Reading a nanobody's interface with a bacterial glutaredoxin

The target, a bacterial glutaredoxin family protein: MQQGNERVVVYGADWCGVTTGTLRHLDQIGVPYDYVDVDQDAAASQWVKDQNKGKELKPTLDIEGEVLSAPRDYMLDDALKRHGILA

The starting nanobody: QVQLVESGGGLVQAGGSLRLSCTASGYSVSKNIFAWYRQAPGKERELVAAILRHGSTTYADSVKGRFTISRDNTKNTVSLQMDSLKPEDTAVYYCNAYNLGRSERRNDDFWGQGTQVTVSS

Modelled complex:
């Protein structure tokens, strides 16, 4: 098993433009991530709702336990710096 | 190569307790999403509880306060402690592992064979 090992997990959906925009940003800055499609995993969907007052906000990111819901790129970068993932 | 083996099911009186275990091989319980699902006769399979990579948990409303999911990285097991059992908890309980992958939009889903839990009144 060589999957599921990154410090950043992105919970989202393929149809969501905000999700794909965030994934594109992570790719551009060279930060690896794992991706979870909440349409295909009921546990992930429920967890995302739990983090967002019952709403399935996409994307929701888990950065070593810190949860960000649909962050703007600068907020995401700040969190990545706080975790030592981004310089 | 991934195998999930459930154990701990059985017959128990209402108000009693059971502890289900799911042992994974070829797959780390600490790095992925693990969940328990259940399916009662005539019903669709439903989420019971899940534990995510960094230890976050989520529960179905029907089991909150009664069930506890936990992880033992040393034994590579995920457990479900079920307390205050009700006849409505009678079902086949399945262990599920969701395999995460970098930049992949589809990941592999693994299921155990299931273990029967029967709660008598």
């Amino acid at each position: 098993m060589q999957q599921g090992n990154e410090r950043v997990v992105v919970y989202g959906a393929d149809w969501c433009g905000v999700t794909t925009g965030t994934l594109r940003h992570l790719d551009q800055i060279g930060v690896p991530y794992d991706y979870v499609d909440v349409d295909q995993d009921a546990a992930a969907s429920q967890w995302v709702k739990d983090q967002n007052k019952g709403k399935e906000l996409k994307p929701t990111l888990d950065i070593e336990g810190e949860v960000l819901s649909a962050p703007r790129d600068y907020m995401l970068d700040d969190a990545l710096k706080r975790h030592g993932i981004l310089a | 190569q991934v195998q999930l083996v459930e154990s701990g099911g059985g017959l128990v009186q209402a108000g009693g307790s059971l502890r289900l275990s799911c042992t994974a091989s070829g797959y780390s319980v600490s790095k992925n999403i693990f969940a328990w699902y259940r399916q009662a006769p005539g019903k669709e399979r439903e989420l019971v509880a899940a534990i995510l990579r960094h230890g976050s948990t989520t529960y179905a409303d029907s089991v909150k306060g009664r069930f506890t999911i936990s992880r033992d990285n040393t034994k590579n097991t995920v457990s479900l402690q079920m307390d205050s059992l009700k006849p409505e908890d009678t079902a086949v309980y399945y262990c599920n592992a969701y395999n995460l992958g970098r930049s992949e939009r589809r990941n592999d889903d693994f299921w155990g064979q299931g273990t029967q839990v029967t709660v008598s009144s």

The site spans the target's N-terminal residues, strands bearing Val9, Tyr11, Asp34, Val36 and Asp62, and a helix bearing Ala43, Trp47 and Asp50. Numbering is sequential along each chain, not an antibody scheme. All structures and outcomes here come from computation, not laboratory measurement. Each round makes substitutions in the nanobody and compares the result with the parent sequence, the best design so far.

Y98W enlarges a CDR3 tyrosine that rests against the target's Val36 and Asp41. Is it worth synthesizing for tighter binding? No, it is predicted to bind worse. No reliable bound arrangement emerges, perhaps because the double ring needs more room than this spot offers.

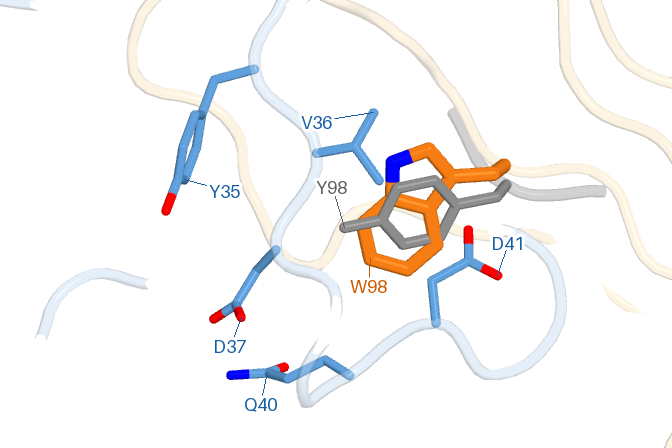
Y98W near the target's Val36, Gln40 and Asp41, with the old side chain gray, the new one orange and target residues blue. Here and below, any dashes link polar atoms that lie close in one sampled model; the text goes by what most predictions agree on, which may be fewer bonds.

T58N replaces a CDR2 threonine that touches the target's Gln46 and Trp47 and hydrogen-bonds to Asp50. Does it leave affinity intact? No, predicted affinity drops, and the complex becomes uncertain. Asparagine can hydrogen-bond too, but lacks the branched shape and methyl group that may suit Trp47.

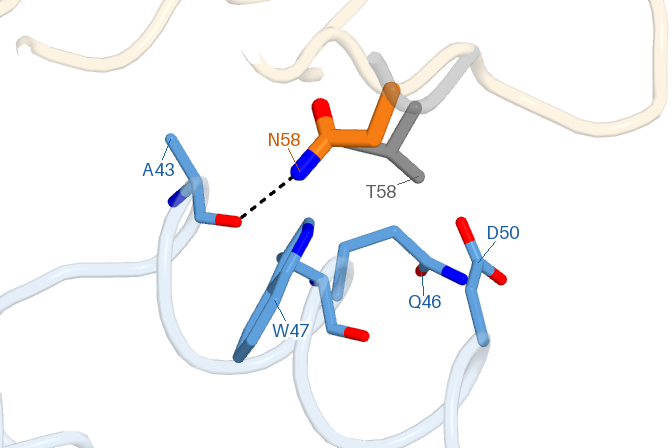
T58N near the target's Gln46, Trp47 and Asp50.

Y98F removes the hydroxyl from the tyrosine beside the target's Val36 and Asp41. Does it enhance binding? Yes, in the prediction, and the variant becomes the parent sequence. Phe98 lies against the target's Gln40 and Asp41. The ring seems sufficient, although the contacts do not explain the gain.

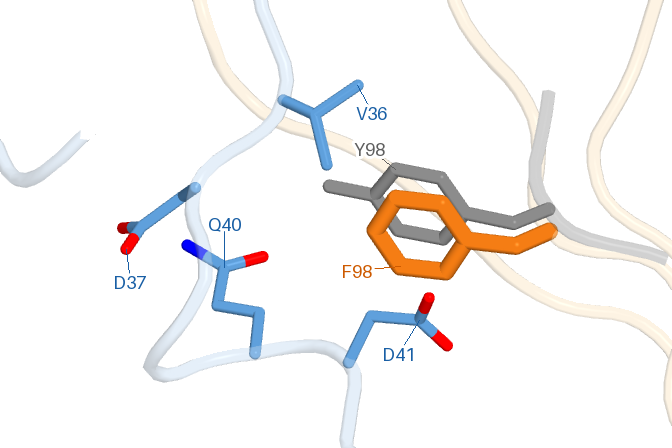
Y98F near the target's Val36, Gln40 and Asp41.

S56G strips the side chain from a CDR2 serine lying against the target's Trp47. Is binding preserved, improved or reduced? Preserved, by the calculation, so the parent sequence stays. Gly56 only grazes Trp47, suggesting that the serine contributes little.

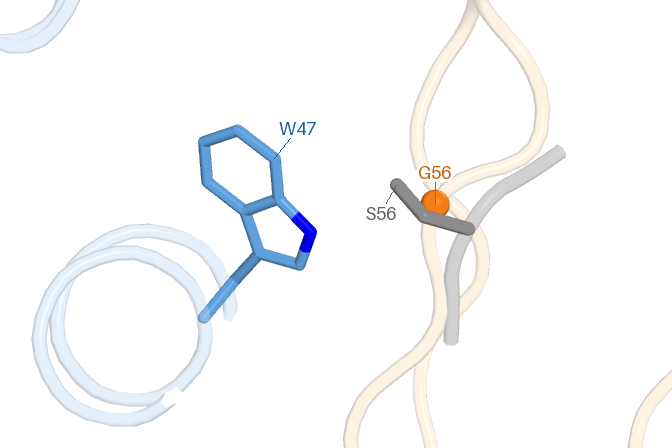
S56G beside the target's Trp47.

L100V+E104R alters CDR3, where Leu100 touches the target's Val36 and shares a backbone hydrogen bond with Gly4, while Glu104 has no lasting partner. Would this make the binder better? Probably yes, and both substitutions are carried forward. Val100 keeps those contacts and adds the target's Asp34, while Arg104 reaches its Leu23. Valine favors an extended backbone, and arginine may suit this acidic target, but their contributions cannot be separated.

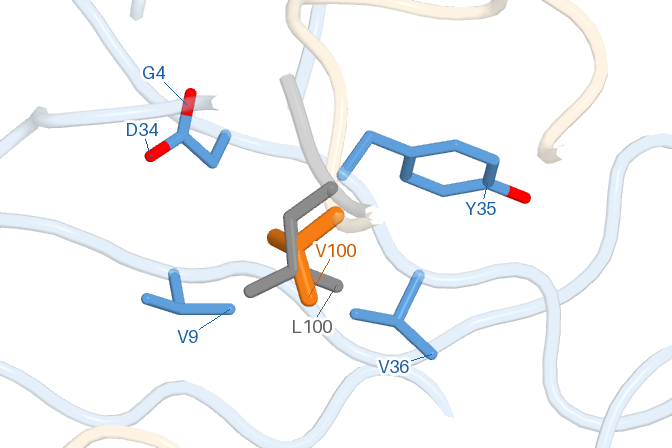
L100V near the target's Gly4, Asp34 and Val36.

F98Y+N99S restores the hydroxyl to the ring touching the target's Val36, Gln40 and Asp41, and shortens an asparagine touching its Met1. Is this variant worth making? Probably not; predicted binding looks unchanged. Tyr98 still meets the target's Gln40 and Asp41, and Ser99 brushes its Gln2. Phenylalanine's earlier advantage may depend on context, or be masked by the second substitution.

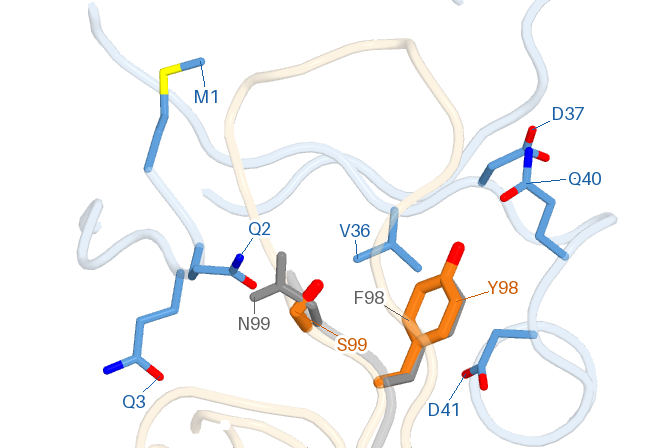
F98Y+N99S near the target's Met1, Gln2, Gln40 and Asp41.

R102H replaces a CDR3 arginine that forms a salt bridge with the target's Glu6. Does affinity survive? Yes, modelled affinity is intact, and the parent sequence stands. His102 leans on Glu6 and hydrogen-bonds to the target's Tyr33 backbone, which may compensate for the lost charge pair.

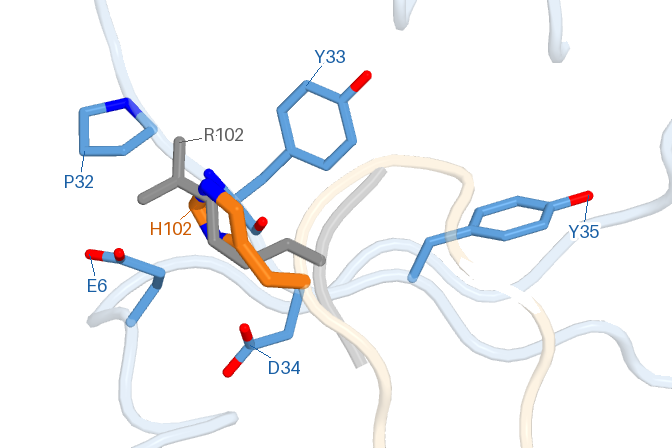
R102H near the target's Glu6 and Tyr33.

S28T+H54R+N107Q touches every CDR. Ser28 skims the target's Gln3, His54 hydrogen-bonds to its Asp62, and Asn107 bonds to the backbone of its Tyr35 and Asp37. Does the combination enhance binding? No, computed binding is about the same, and none is kept. Arg54 forms a salt bridge with the target's Asp62, while Thr28 and Gln107 add hydrogen bonds to its Gln3 and Gln40. Such bonds may barely repay the cost of displacing water.

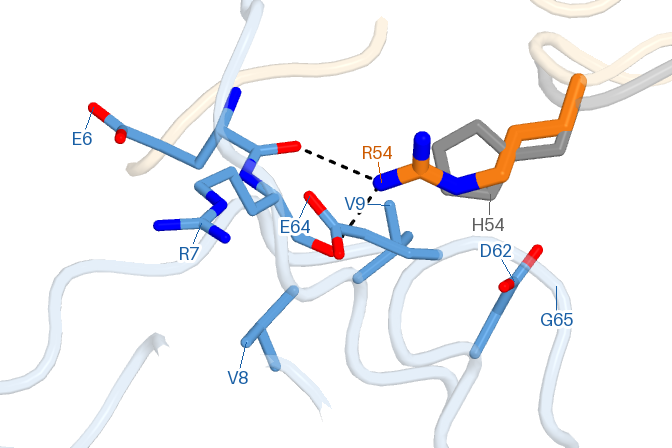
H54R near the target's Glu6, Arg7, Asp62 and Glu64.

L52H+N96S replaces a CDR2 leucine nestled against the target's Tyr11 and Trp47, and an asparagine just reaching its Asp41. Is binding preserved, improved or reduced? Greatly reduced in the prediction, with no dependable placement of the nanobody. A polar histidine against those aromatic rings is a plausible cause, though N96S may share the blame.

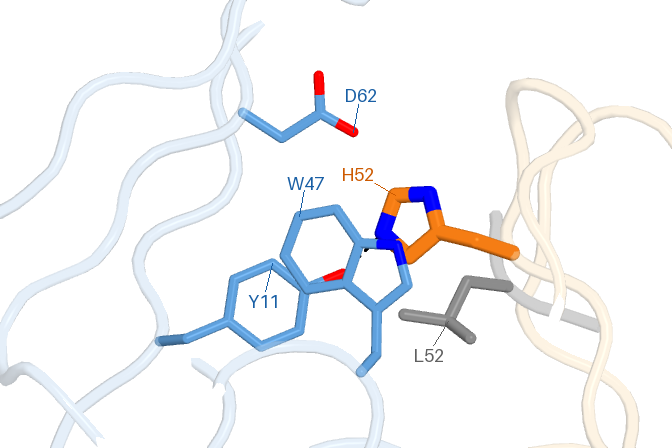
L52H near the target's Tyr11 and Trp47.

L52F puts a benzene ring in place of that same leucine beside the target's Tyr11 and Trp47. Would it make a better binder? Probably yes, and it joins the parent sequence. Phe52 keeps both aromatic neighbors and adds the target's Ala43 and Ala44, apparently filling this hydrophobic patch more completely.

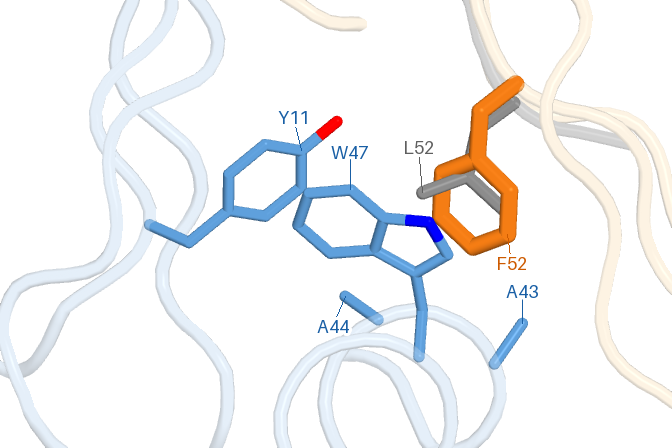
L52F near the target's Tyr11, Ala43, Ala44 and Trp47.

Y27W+H54L+R104V changes Tyr27, beside the target's Met1 and Gln3; His54, which bonds to its Asp62 and Gly65 and touches Glu64; and Arg104, against its Leu23 and Tyr35. Is it worth synthesizing? No, it is expected to bind worse. Trp27 keeps the same partners, but Leu54 retains only the target's Asp62 and Val104 only its Tyr35. Either shrunken contact could account for the decline.

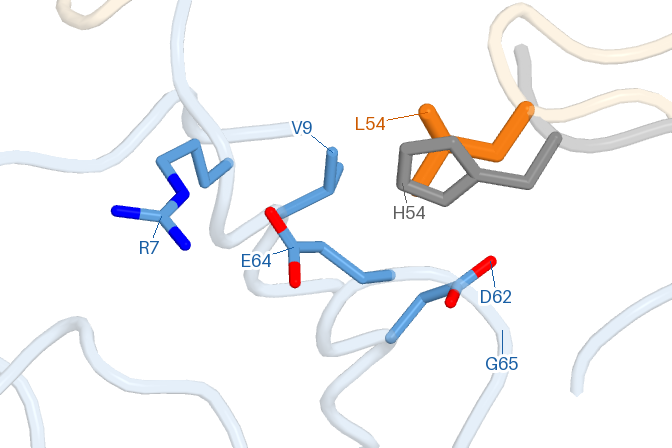
H54L near the target's Asp62, Glu64 and Gly65.

V100G removes a side chain covering the target's Asp34 and Val36, at a residue whose backbone bonds to Gly4. Is affinity left intact? No, predicted affinity falls. Gly100 makes only glancing contact and loses that hydrogen bond. A side chain here probably both covers the target's strand and steadies CDR3.

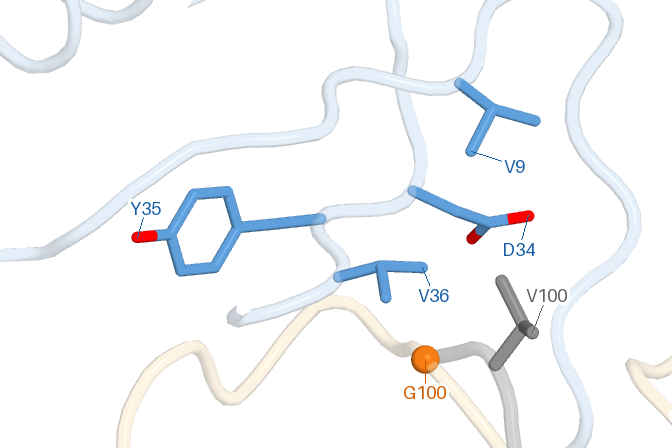
V100G near the target's Asp34, Tyr35 and Val36.

H54F+R105G+D109S replaces the histidine beside the target's Asp62, Glu64 and Gly65, plus two charged CDR3 residues without steady partners. Does it enhance binding? Yes, predicted binding improves greatly, and all three enter the parent sequence. Phe54 gives up the hydrogen bonds but spreads across the target's Arg7, Val9, Asp62 and Glu64. Gly105 hardly meets the target, and Ser109 stays clear. The ring's broad contact is an attractive explanation, though the CDR3 changes could also help.

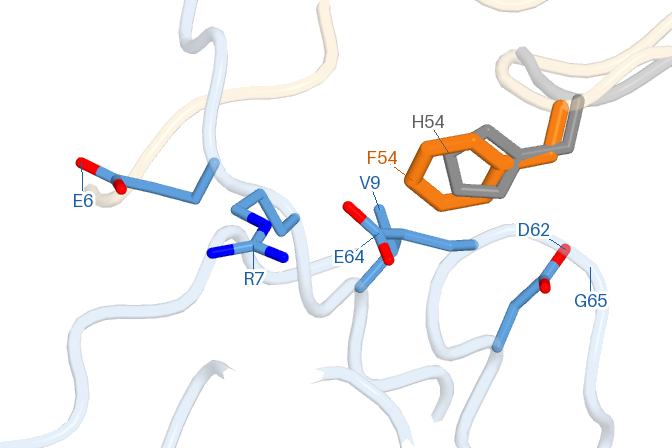
H54F near the target's Arg7, Val9, Asp62 and Glu64.

F54S swaps that ring, lying across the target's Arg7, Val9, Asp62 and Glu64, for a small polar group. Is binding preserved, improved or reduced? Sharply reduced, according to the model. Ser54 scarcely reaches the target's Asp62 and Gly65. This single substitution shows that Phe54 matters in the prediction, probably by covering Val9 and the carbon portions of the charged side chains.

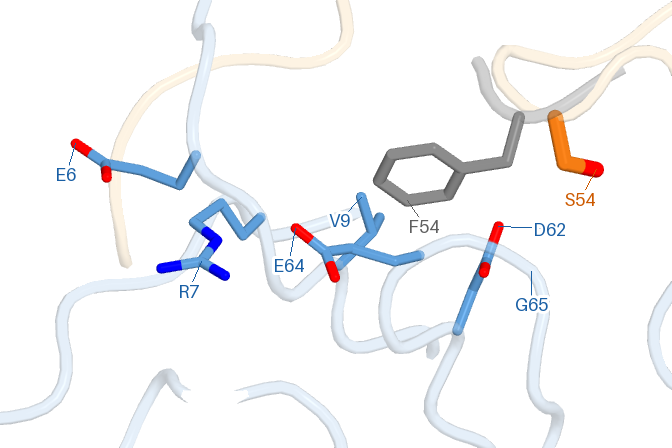
F54S near the target's Val9, Asp62 and Gly65.

A50I+F52Y+G105F enlarges three residues. Ala50 grazes the target's Ala43, Phe52 sits among its Tyr11, Ala43, Ala44 and Trp47, and Gly105 brushes its Asp14 and Gln40. Would this improve the binder? Probably not; it looks far worse, and no credible complex is predicted. Crowding or a buried hydroxyl could be responsible, but no substitution is singled out.

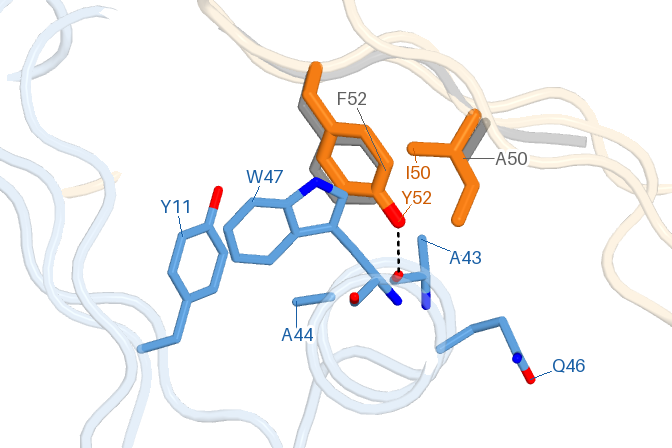
A50I+F52Y near the target's Tyr11, Ala43 and Trp47.

R53Y+R104Y replaces two arginines. Arg53 forms a salt bridge with the target's Asp34, bonds to its Gly4 and Glu6 backbone, and touches Asn5 and Val9; Arg104 rests on its Leu23 and Tyr35. Is the variant worth making? No, it is predicted to bind far worse. Tyr53 still touches the target's Val9 and hydrogen-bonds to Asp34, but loses the salt bridge and backbone bonds. Tyr104 keeps its neighbors and adds the target's Asp14, so position 53 is the likelier, though unproven, cause.

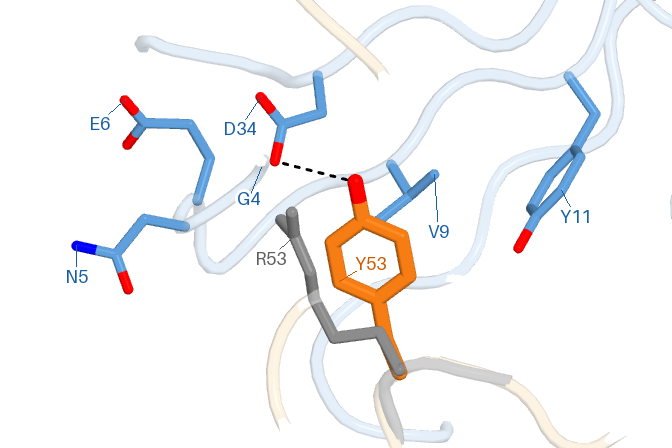
R53Y near the target's Gly4, Glu6, Val9 and Asp34.

G26T+N107D changes residues whose backbones hydrogen-bond to the target's Gln3 and Gln40, respectively. Does affinity hold? Yes, computed affinity is about the same, and neither is adopted. Thr26 loses steady contact, and Asp107 sits near the like charge of the target's Asp37. Both look unfavorable, so the contacts do not explain the tolerance.

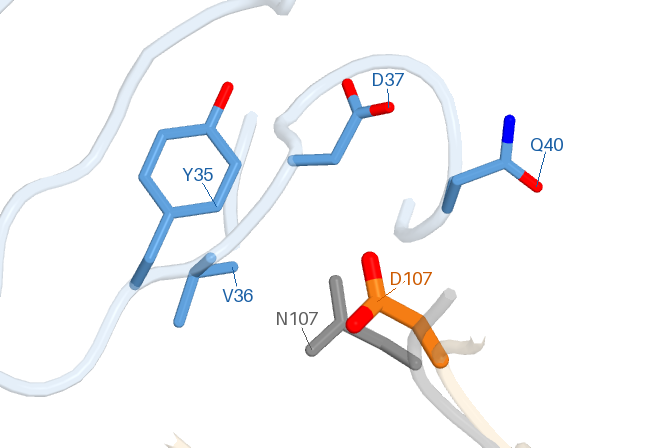
N107D near the target's Asp37 and Gln40.

Y27A removes a CDR1 ring that lies against the target's Met1 and Gln3. Does it enhance binding? No, predicted binding is essentially unaltered, so the parent sequence remains. Ala27 still touches Met1, as the nanobody's Val2 and Asn99 now do. The target's N-terminus may be flexible enough to settle against whatever is nearby.

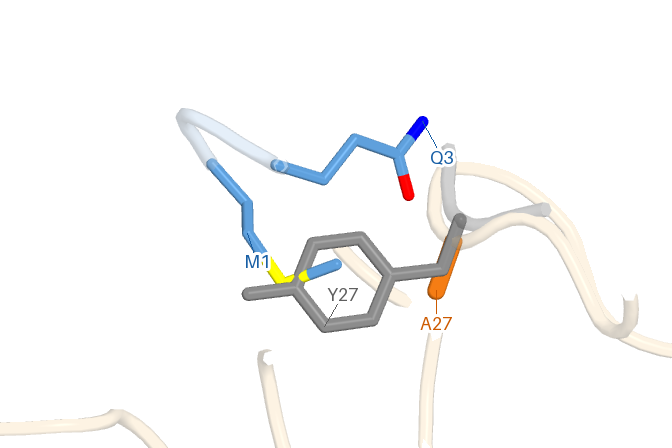
Y27A near the target's Met1 and Gln3.

The best design overall carries L52F+H54F+Y98F+L100V+E104R+R105G+D109S. It has a confidently modelled interface and is predicted to bind far better than the start.

Its sequence: QVQLVESGGGLVQAGGSLRLSCTASGYSVSKNIFAWYRQAPGKERELVAAIFRFGSTTYADSVKGRFTISRDNTKNTVSLQMDSLKPEDTAVYYCNAFNVGRSRGRNDSFWGQGTQVTVSS

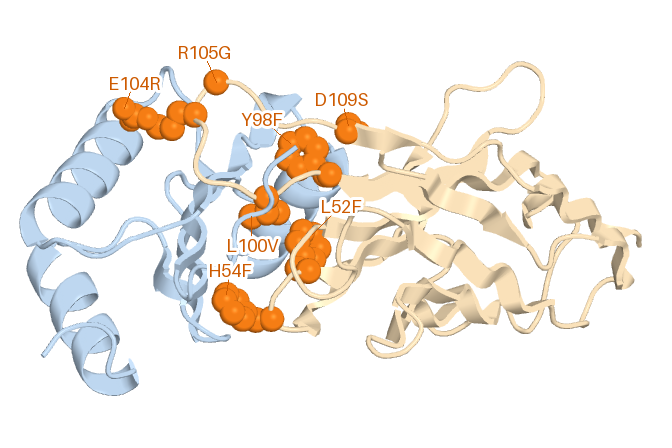
The whole final complex, with the target pale blue, the nanobody pale orange and the side chains that differ from the start as orange spheres.

The predictions favor an interface carried by CDR2 and the stretch of CDR3 along the target's Asp34 to Val36. In CDR2, they favor phenylalanine at 52 against the target's Tyr11 and Trp47, phenylalanine at 54 over its Val9, and threonine at 58 beside its Trp47 and Asp50. Arginine at 53, paired with the target's Asp34, also looks worth keeping, though it is never changed alone. In CDR3, they favor a single aromatic ring at 98, a compact hydrophobic residue such as valine at 100 and, less certainly, arginine at 104.

Nanobody positions 27, 56, 102 and 107 appear more forgiving, and extra hydrogen bonds do not by themselves bring predicted gains. The predictions argue against tryptophan at 98, asparagine at 58, serine at 54 and glycine at 100. On the weaker evidence of combined substitutions, they also discourage polar rings at 52, added bulk at 50 or 105, and losing the positive charge at 53.